Researcher: The target is the DRBM domain of rice double-stranded RNA-binding protein 1: SYKNLLQELAQKHGFSLPVYSTTSDGSVQVPMFKSTVVFQDGSFQGEPANTKKQAEMNAARVAFQHFED

The starting nanobody, numbered sequentially along its chain, is: QVQLVESGGGLVQAGGSLRLSCAASGITFSLYSMAWYRQDPGKQRALVARIYRRGPTQYDDSVKGRFTISRDNAKNTVHLQMNSLKPEDTAVYYCNADSFREGLDYWGQGTQVTVSS

Computed backbone of the complex, before any changes:
Amino acid sequence: SYKNLLQELAQKHGFSLPVYSTTSDGSVQVPMFKSTVVFQDGSFQGEPANTKKQAEMNAARVAFQHFED
Amino acid sequence: QVQLVESGGGLVQAGGSLRLSCAASGITFSLYSMAWYRQDPGKQRALVARIYRRGPTQYDDSVKGRFTISRDNAKNTVHLQMNSLKPEDTAVYYCNADSFREGLDYWGQGTQVTVSS
């Protein structure tokens, strides 16, 4: 998963572990979560998702792609 | 075969500048993070600067604002611009190529940097 890849990148290269923040903005019928991950000196926001887990994964993907992909 | 060849080391007075270069062959350069490490006698190699595939950089705190790492994917080279050099910057500097996804790690032969007072 991208969360695992981002954590492995942090550990390999001596960064602090990624820190996730998630906000919710939706109704009970259409829940929406948006996560931001702080990693190194950057802040990376992912696309909204219906679960917190997927929102965090989306943020991790953006961050990892910024460095590696 | 993979080769990393450093150049640009030498003797310089404190306050001076040097530009280290590393030419890579035998790898798909754009797939590697590139770094400069230093080694003092009897110690493990320590990171000085890294530049990731996509361009983001990492620096040891002792060199921030004085050293700049850059890469040229068209020429398969990585450089370290070393400004405001201090005697404590004296060390052997090594070029490193690191493929995170492959778990591969390659090193150059090292180039000596000596900074006199």

How does it sit?

Modeller: All structures and binding effects here are computed, not measured. The binder's CDR2 lies against target H13, F15 and H66 through D69. Its CDR3 covers target E8, L9, K12 and F64, and also reaches H13 and D69.

Researcher: Does D98I with R101Y improve or spoil binding?

Modeller: It is predicted to spoil it badly, leaving no reliable pose. In CDR3, D98 forms a salt bridge with target K12 and a hydrogen bond with H13, while R101 pairs with target D69 and touches F64. Both replacements remove a charge, so either could be responsible.

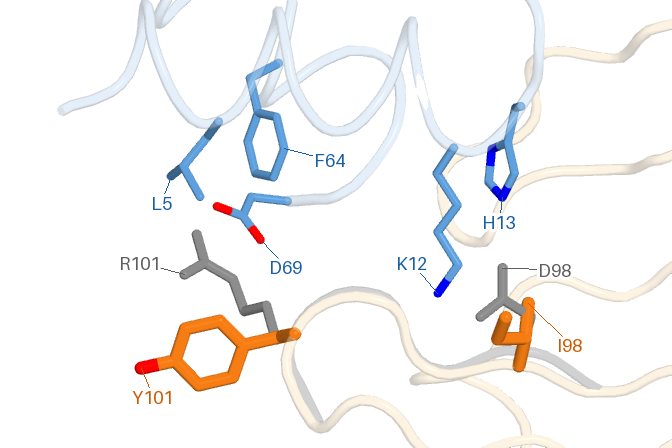
D98I and R101Y near target K12, H13, F64 and D69, with old side chains gray, new ones orange and target residues blue. These views use one predicted model apiece and draw its polar contacts as dashes; the discussion ignores those that don't recur across predictions.

Researcher: Imagine a variant with Y52H, R53N, R54T and Q58F. How does its affinity compare?

Modeller: Predicted affinity is far lower. Y52 hydrogen-bonds to target H13 and rests against F15 and F67, R53 and R54 hold the target's tail, and Q58 touches F15. With so much of CDR2 altered, no single cause stands out.

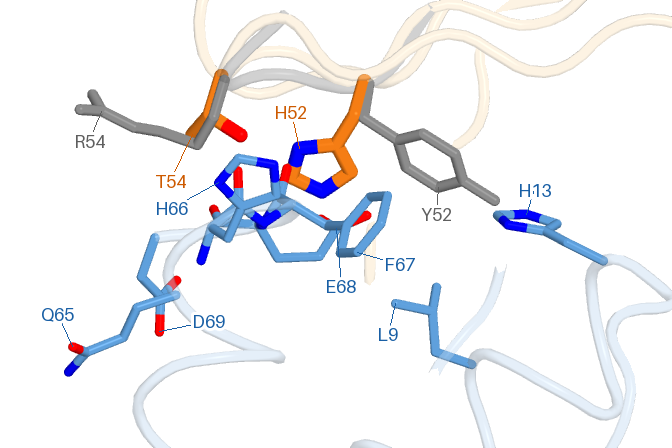
Y52H and R54T near target H13, H66 and F67.

Researcher: Should I expect Y52R with P56E to leave binding intact?

Modeller: Expect a large change for the worse, with no dependable placement. Y52 and P56 both lean on target F67, and P56 also on H66. Charged side chains probably suit this ring-lined patch poorly.

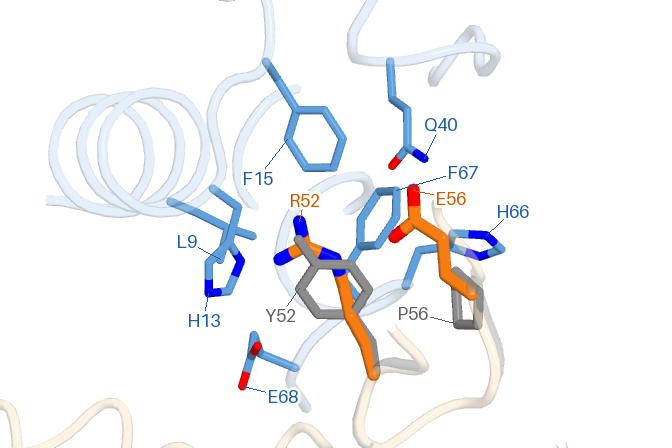
Y52R and P56E near target H13, F15, H66 and F67.

Researcher: Should I prioritize S33T with D98E?

Modeller: Yes, predicted binding rises, and this becomes the current lead. In CDR1, S33 only grazes target E68, whereas T33 hydrogen-bonds to it. The longer E98 keeps the bonds to target K12 and H13 and adds packing against H13. Binder R54 stops packing against E68. Either replacement could supply the gain.

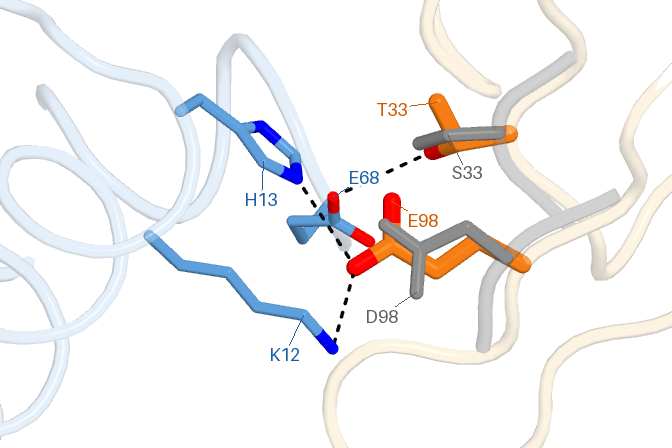
S33T and D98E near target K12, H13 and E68.

Researcher: How would you classify Y52V, R54Y, P56Y and T57D together?

Modeller: Strongly affinity-reducing, by prediction. T57 hardly reaches target Q40, but Y52, R54 and P56 all meet target F67, and R54 also bonds to the backbone at Q65 and D69. Disturbing that cluster plausibly unseats CDR2.

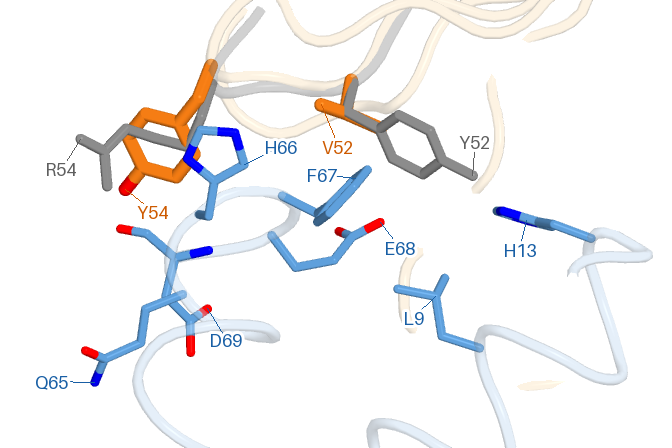
Y52V and R54Y near target H13, H66 and F67.

Researcher: Does F100W with R101P help or harm binding?

Modeller: It harms modelled binding severely. F100 lies among target E8, L9, K12 and F64, where tryptophan needs more room. Proline removes R101's salt bridge to target D69 and constrains the loop. Either might explain it.

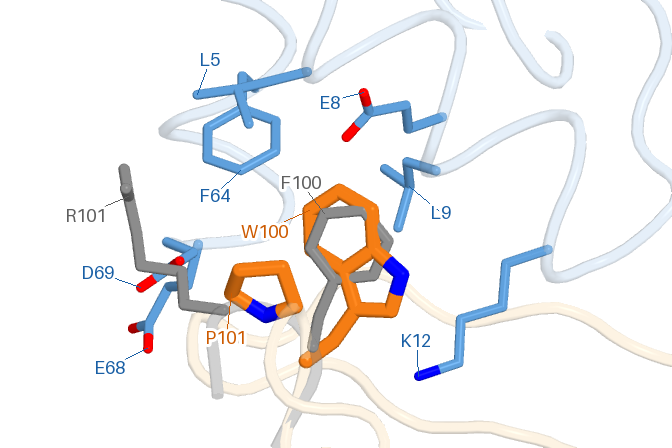
F100W and R101P near target L9, F64 and D69.

Researcher: Suppose the current lead gains R50K, Y52N, T57V and R101A. How does it compare?

Modeller: Its computed affinity is much lower. R50 and Y52 both contact target H13, while T57 is peripheral. Asparagine lacks Y52's ring, and alanine lacks R101's reach toward target F64 and D69, but their effects cannot be separated.

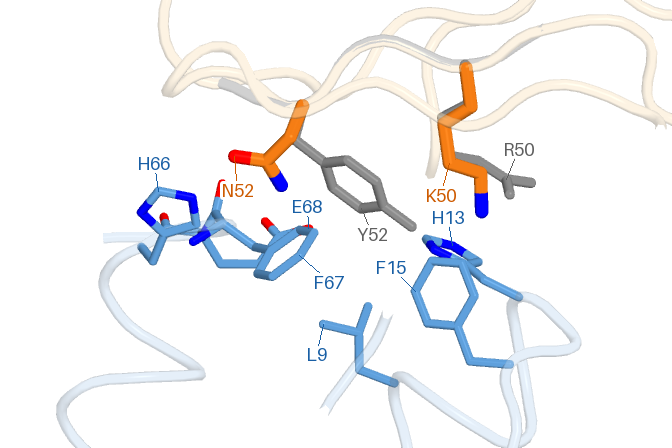
R50K and Y52N near target H13, F15 and F67.

Researcher: Would Y52I alone change binding?

Modeller: Yes, the prediction is much worse, with no settled pose. Isoleucine is hydrophobic but has neither a hydroxyl for target H13 nor a flat ring for F15 and F67. Tyrosine probably matters because it offers both, and its loss could account for the earlier variants that replace it.

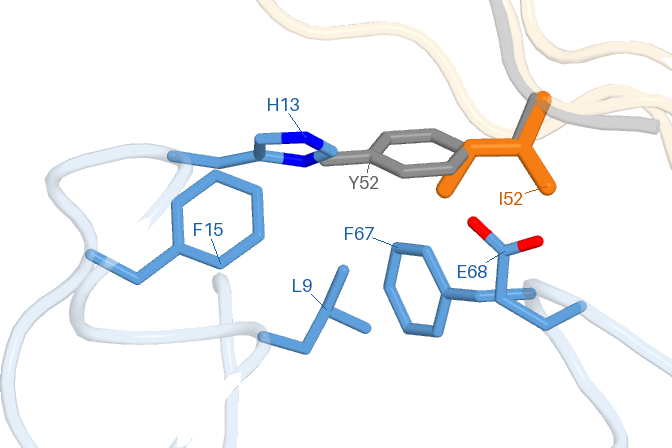
Y52I near target H13, F15 and F67.

Researcher: Is P56I with E98R worth prioritizing?

Modeller: No, expected binding falls sharply. Arginine puts a positive charge where E98 pairs with target K12, which suggests repulsion. Isoleucine also reshapes P56's contact with target H66 and F67, so the charge is only one suspect.

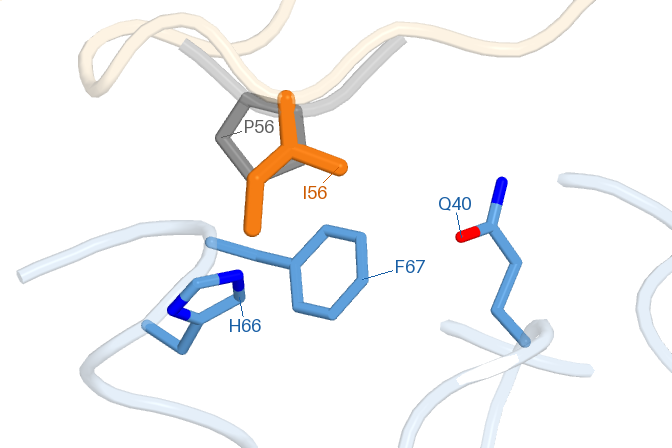
P56I near target Q40, H66 and F67.

Researcher: Which class fits Y52L, E98T, F100I and R101P together?

Modeller: The prediction is strongly affinity-reducing. The variant gives up the rings facing target H13 and L9, along with the charges facing target K12 and D69. Losing Y52 may suffice, so this says little about the other replacements.

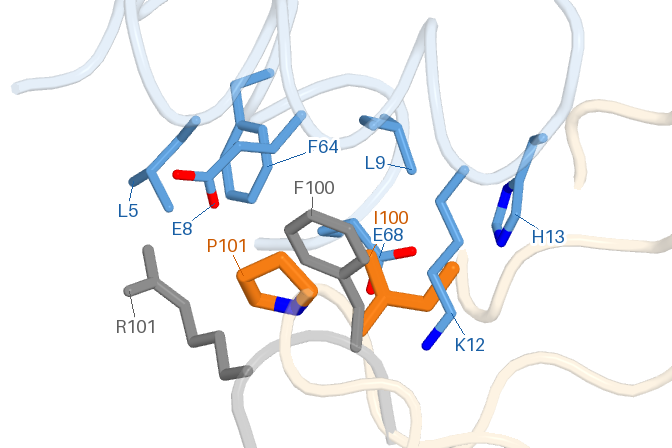
F100I and R101P near target L5, L9 and F64.

Researcher: Does F100D tend to improve or spoil binding?

Modeller: It spoils computed binding drastically, and no convincing complex emerges. Aspartate brings a charge to the nonpolar target L9 and F64 that F100 covers, close to the like charge of E8. Both features are probably costly.

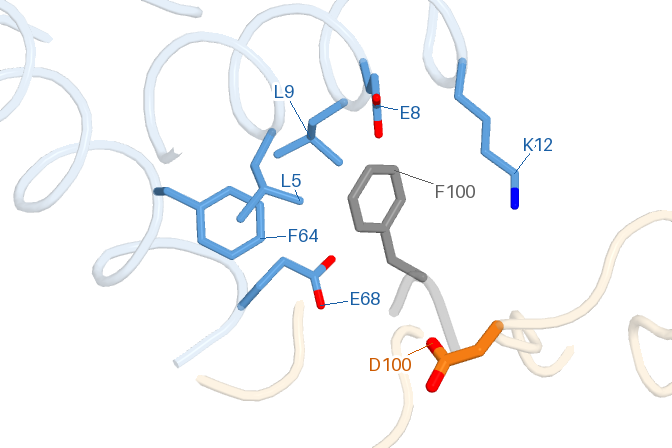
F100D near target E8, L9 and F64.

Researcher: Picture the current lead with only F100W. What happens to affinity?

Modeller: It is predicted to be far lower, even with R101 retained. Tryptophan is still aromatic, so the likely problem is fitting its larger ring into F100's place among target E8, L9, K12 and F64.

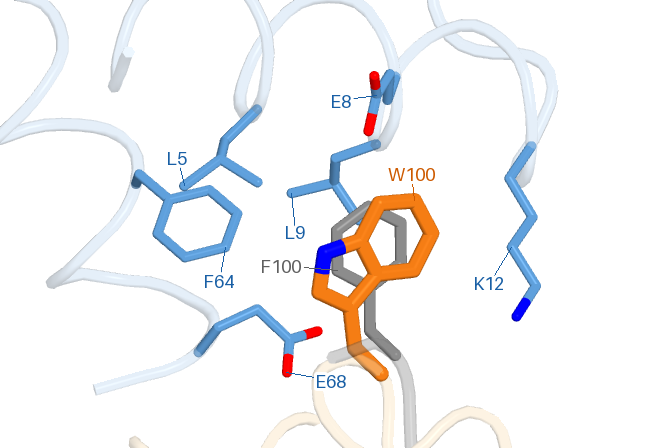
F100W near target E8, L9, K12 and F64.

Researcher: Do L31S, R53A, P56A and S99R leave binding intact?

Modeller: They change predicted binding for the better, and all carry into the current lead. Position 31 has no lasting target contact either way. A53 gives up R53's bonds to target E68 and D69 and only brushes F67, while A56 keeps F67 but loses H66. R99 forms a salt bridge with target E68, where S99 had no stable partner.

Elsewhere, the backbones of F100 and R101 gain hydrogen bonds to target E68, and R101 bonds to target Y2. T33 loses its E68 bond, and R54 releases F67. The hold on the target's tail seems to shift toward CDR3, though no replacement earns the credit alone.

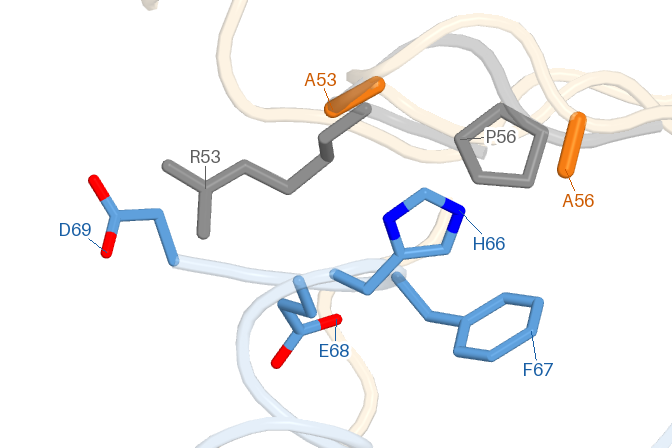
R53A and P56A near target H66, F67, E68 and D69.

Researcher: Should T33S, R54M, E98D and E102P be a priority?

Modeller: No, modelled binding drops steeply. T33 is now marginal, R54 touches target H66, and aspartate shortens E98's reach toward target K12 and H13. Proline removes E102's like charge near target E68 but may distort CDR3. Since S33 and D98 both appear in the starting design, the contacts offer no clear explanation.

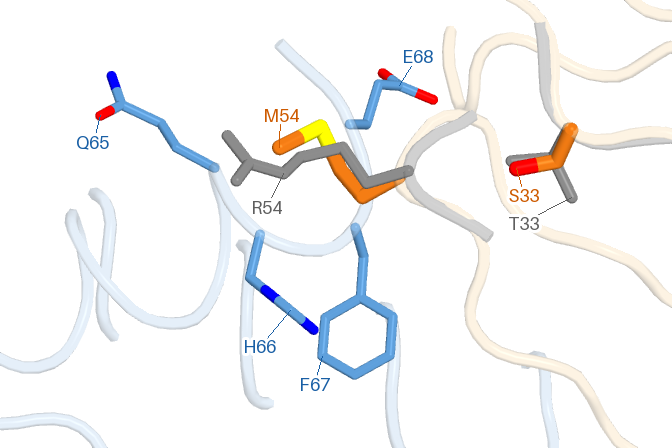
T33S and R54M near target H66, F67 and E68.

Researcher: How does R50V with Q58Y classify?

Modeller: As heavily affinity-reducing in the prediction. R50 rests against target H13, while Q58 hydrogen-bonds to that residue's backbone and touches F15. Valine may be too short, or tyrosine too bulky, to preserve this arrangement.

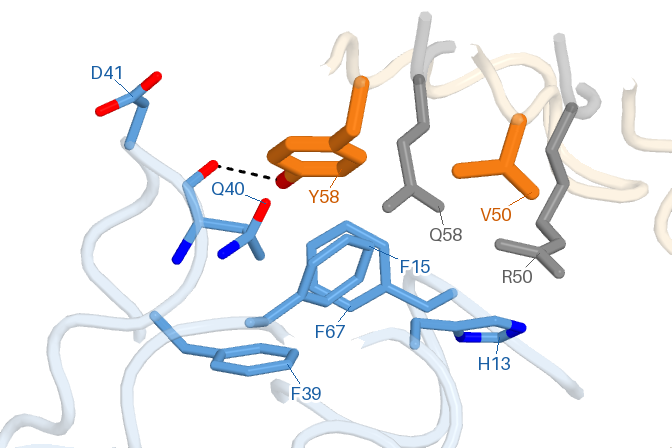
R50V and Q58Y near target H13 and F15.

Researcher: Does F100V improve or spoil binding?

Modeller: It is predicted to improve it, and it is carried forward. Valine keeps the packing against target E8, L9 and F64 and the backbone bond to E68, losing only the K12 contact. A compact nonpolar group may fit more easily in the rearranged interface, although the contacts alone do not explain the gain.

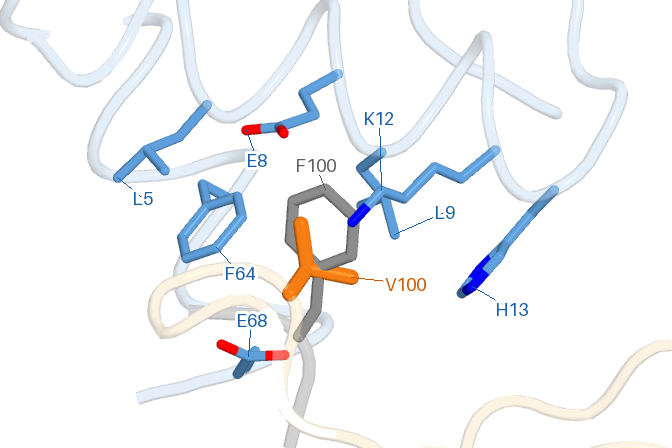
F100V near target E8, L9, F64 and E68.

Researcher: Which design is best overall?

Modeller: The one carrying L31S, S33T, R53A, P56A, D98E, S99R and F100V: QVQLVESGGGLVQAGGSLRLSCAASGITFSSYTMAWYRQDPGKQRALVARIYARGATQYDDSVKGRFTISRDNAKNTVHLQMNSLKPEDTAVYYCNAERVREGLDYWGQGTQVTVSS

Its predicted binding is far better than the starting design's, with moderate confidence in the interface.

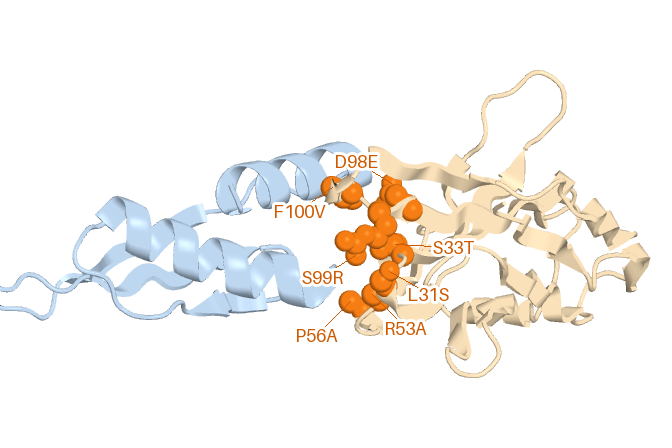
The final complex, with the target pale blue, the binder pale orange and the changed side chains as orange spheres.

Researcher: What does this target want from a binder?

Modeller: The predictions favor tyrosine at binder position 52 against target H13, F15 and F67, and a compact nonpolar side chain at 100 against target L9 and F64. Single replacements support both choices.

Evidence from combined replacements favors R50 and Q58 around target H13, and glutamate at 98, which contacts H13 but no longer pairs with K12 in the final model. It also favors arginine at 99 for target E68, and at 101 to lie across target Y2, L5 and F64.

The predictions argue against replacing Y52 and against aspartate or tryptophan at 100. More tentatively, they discourage removing the acid at 98 or putting proline at 101 or 102.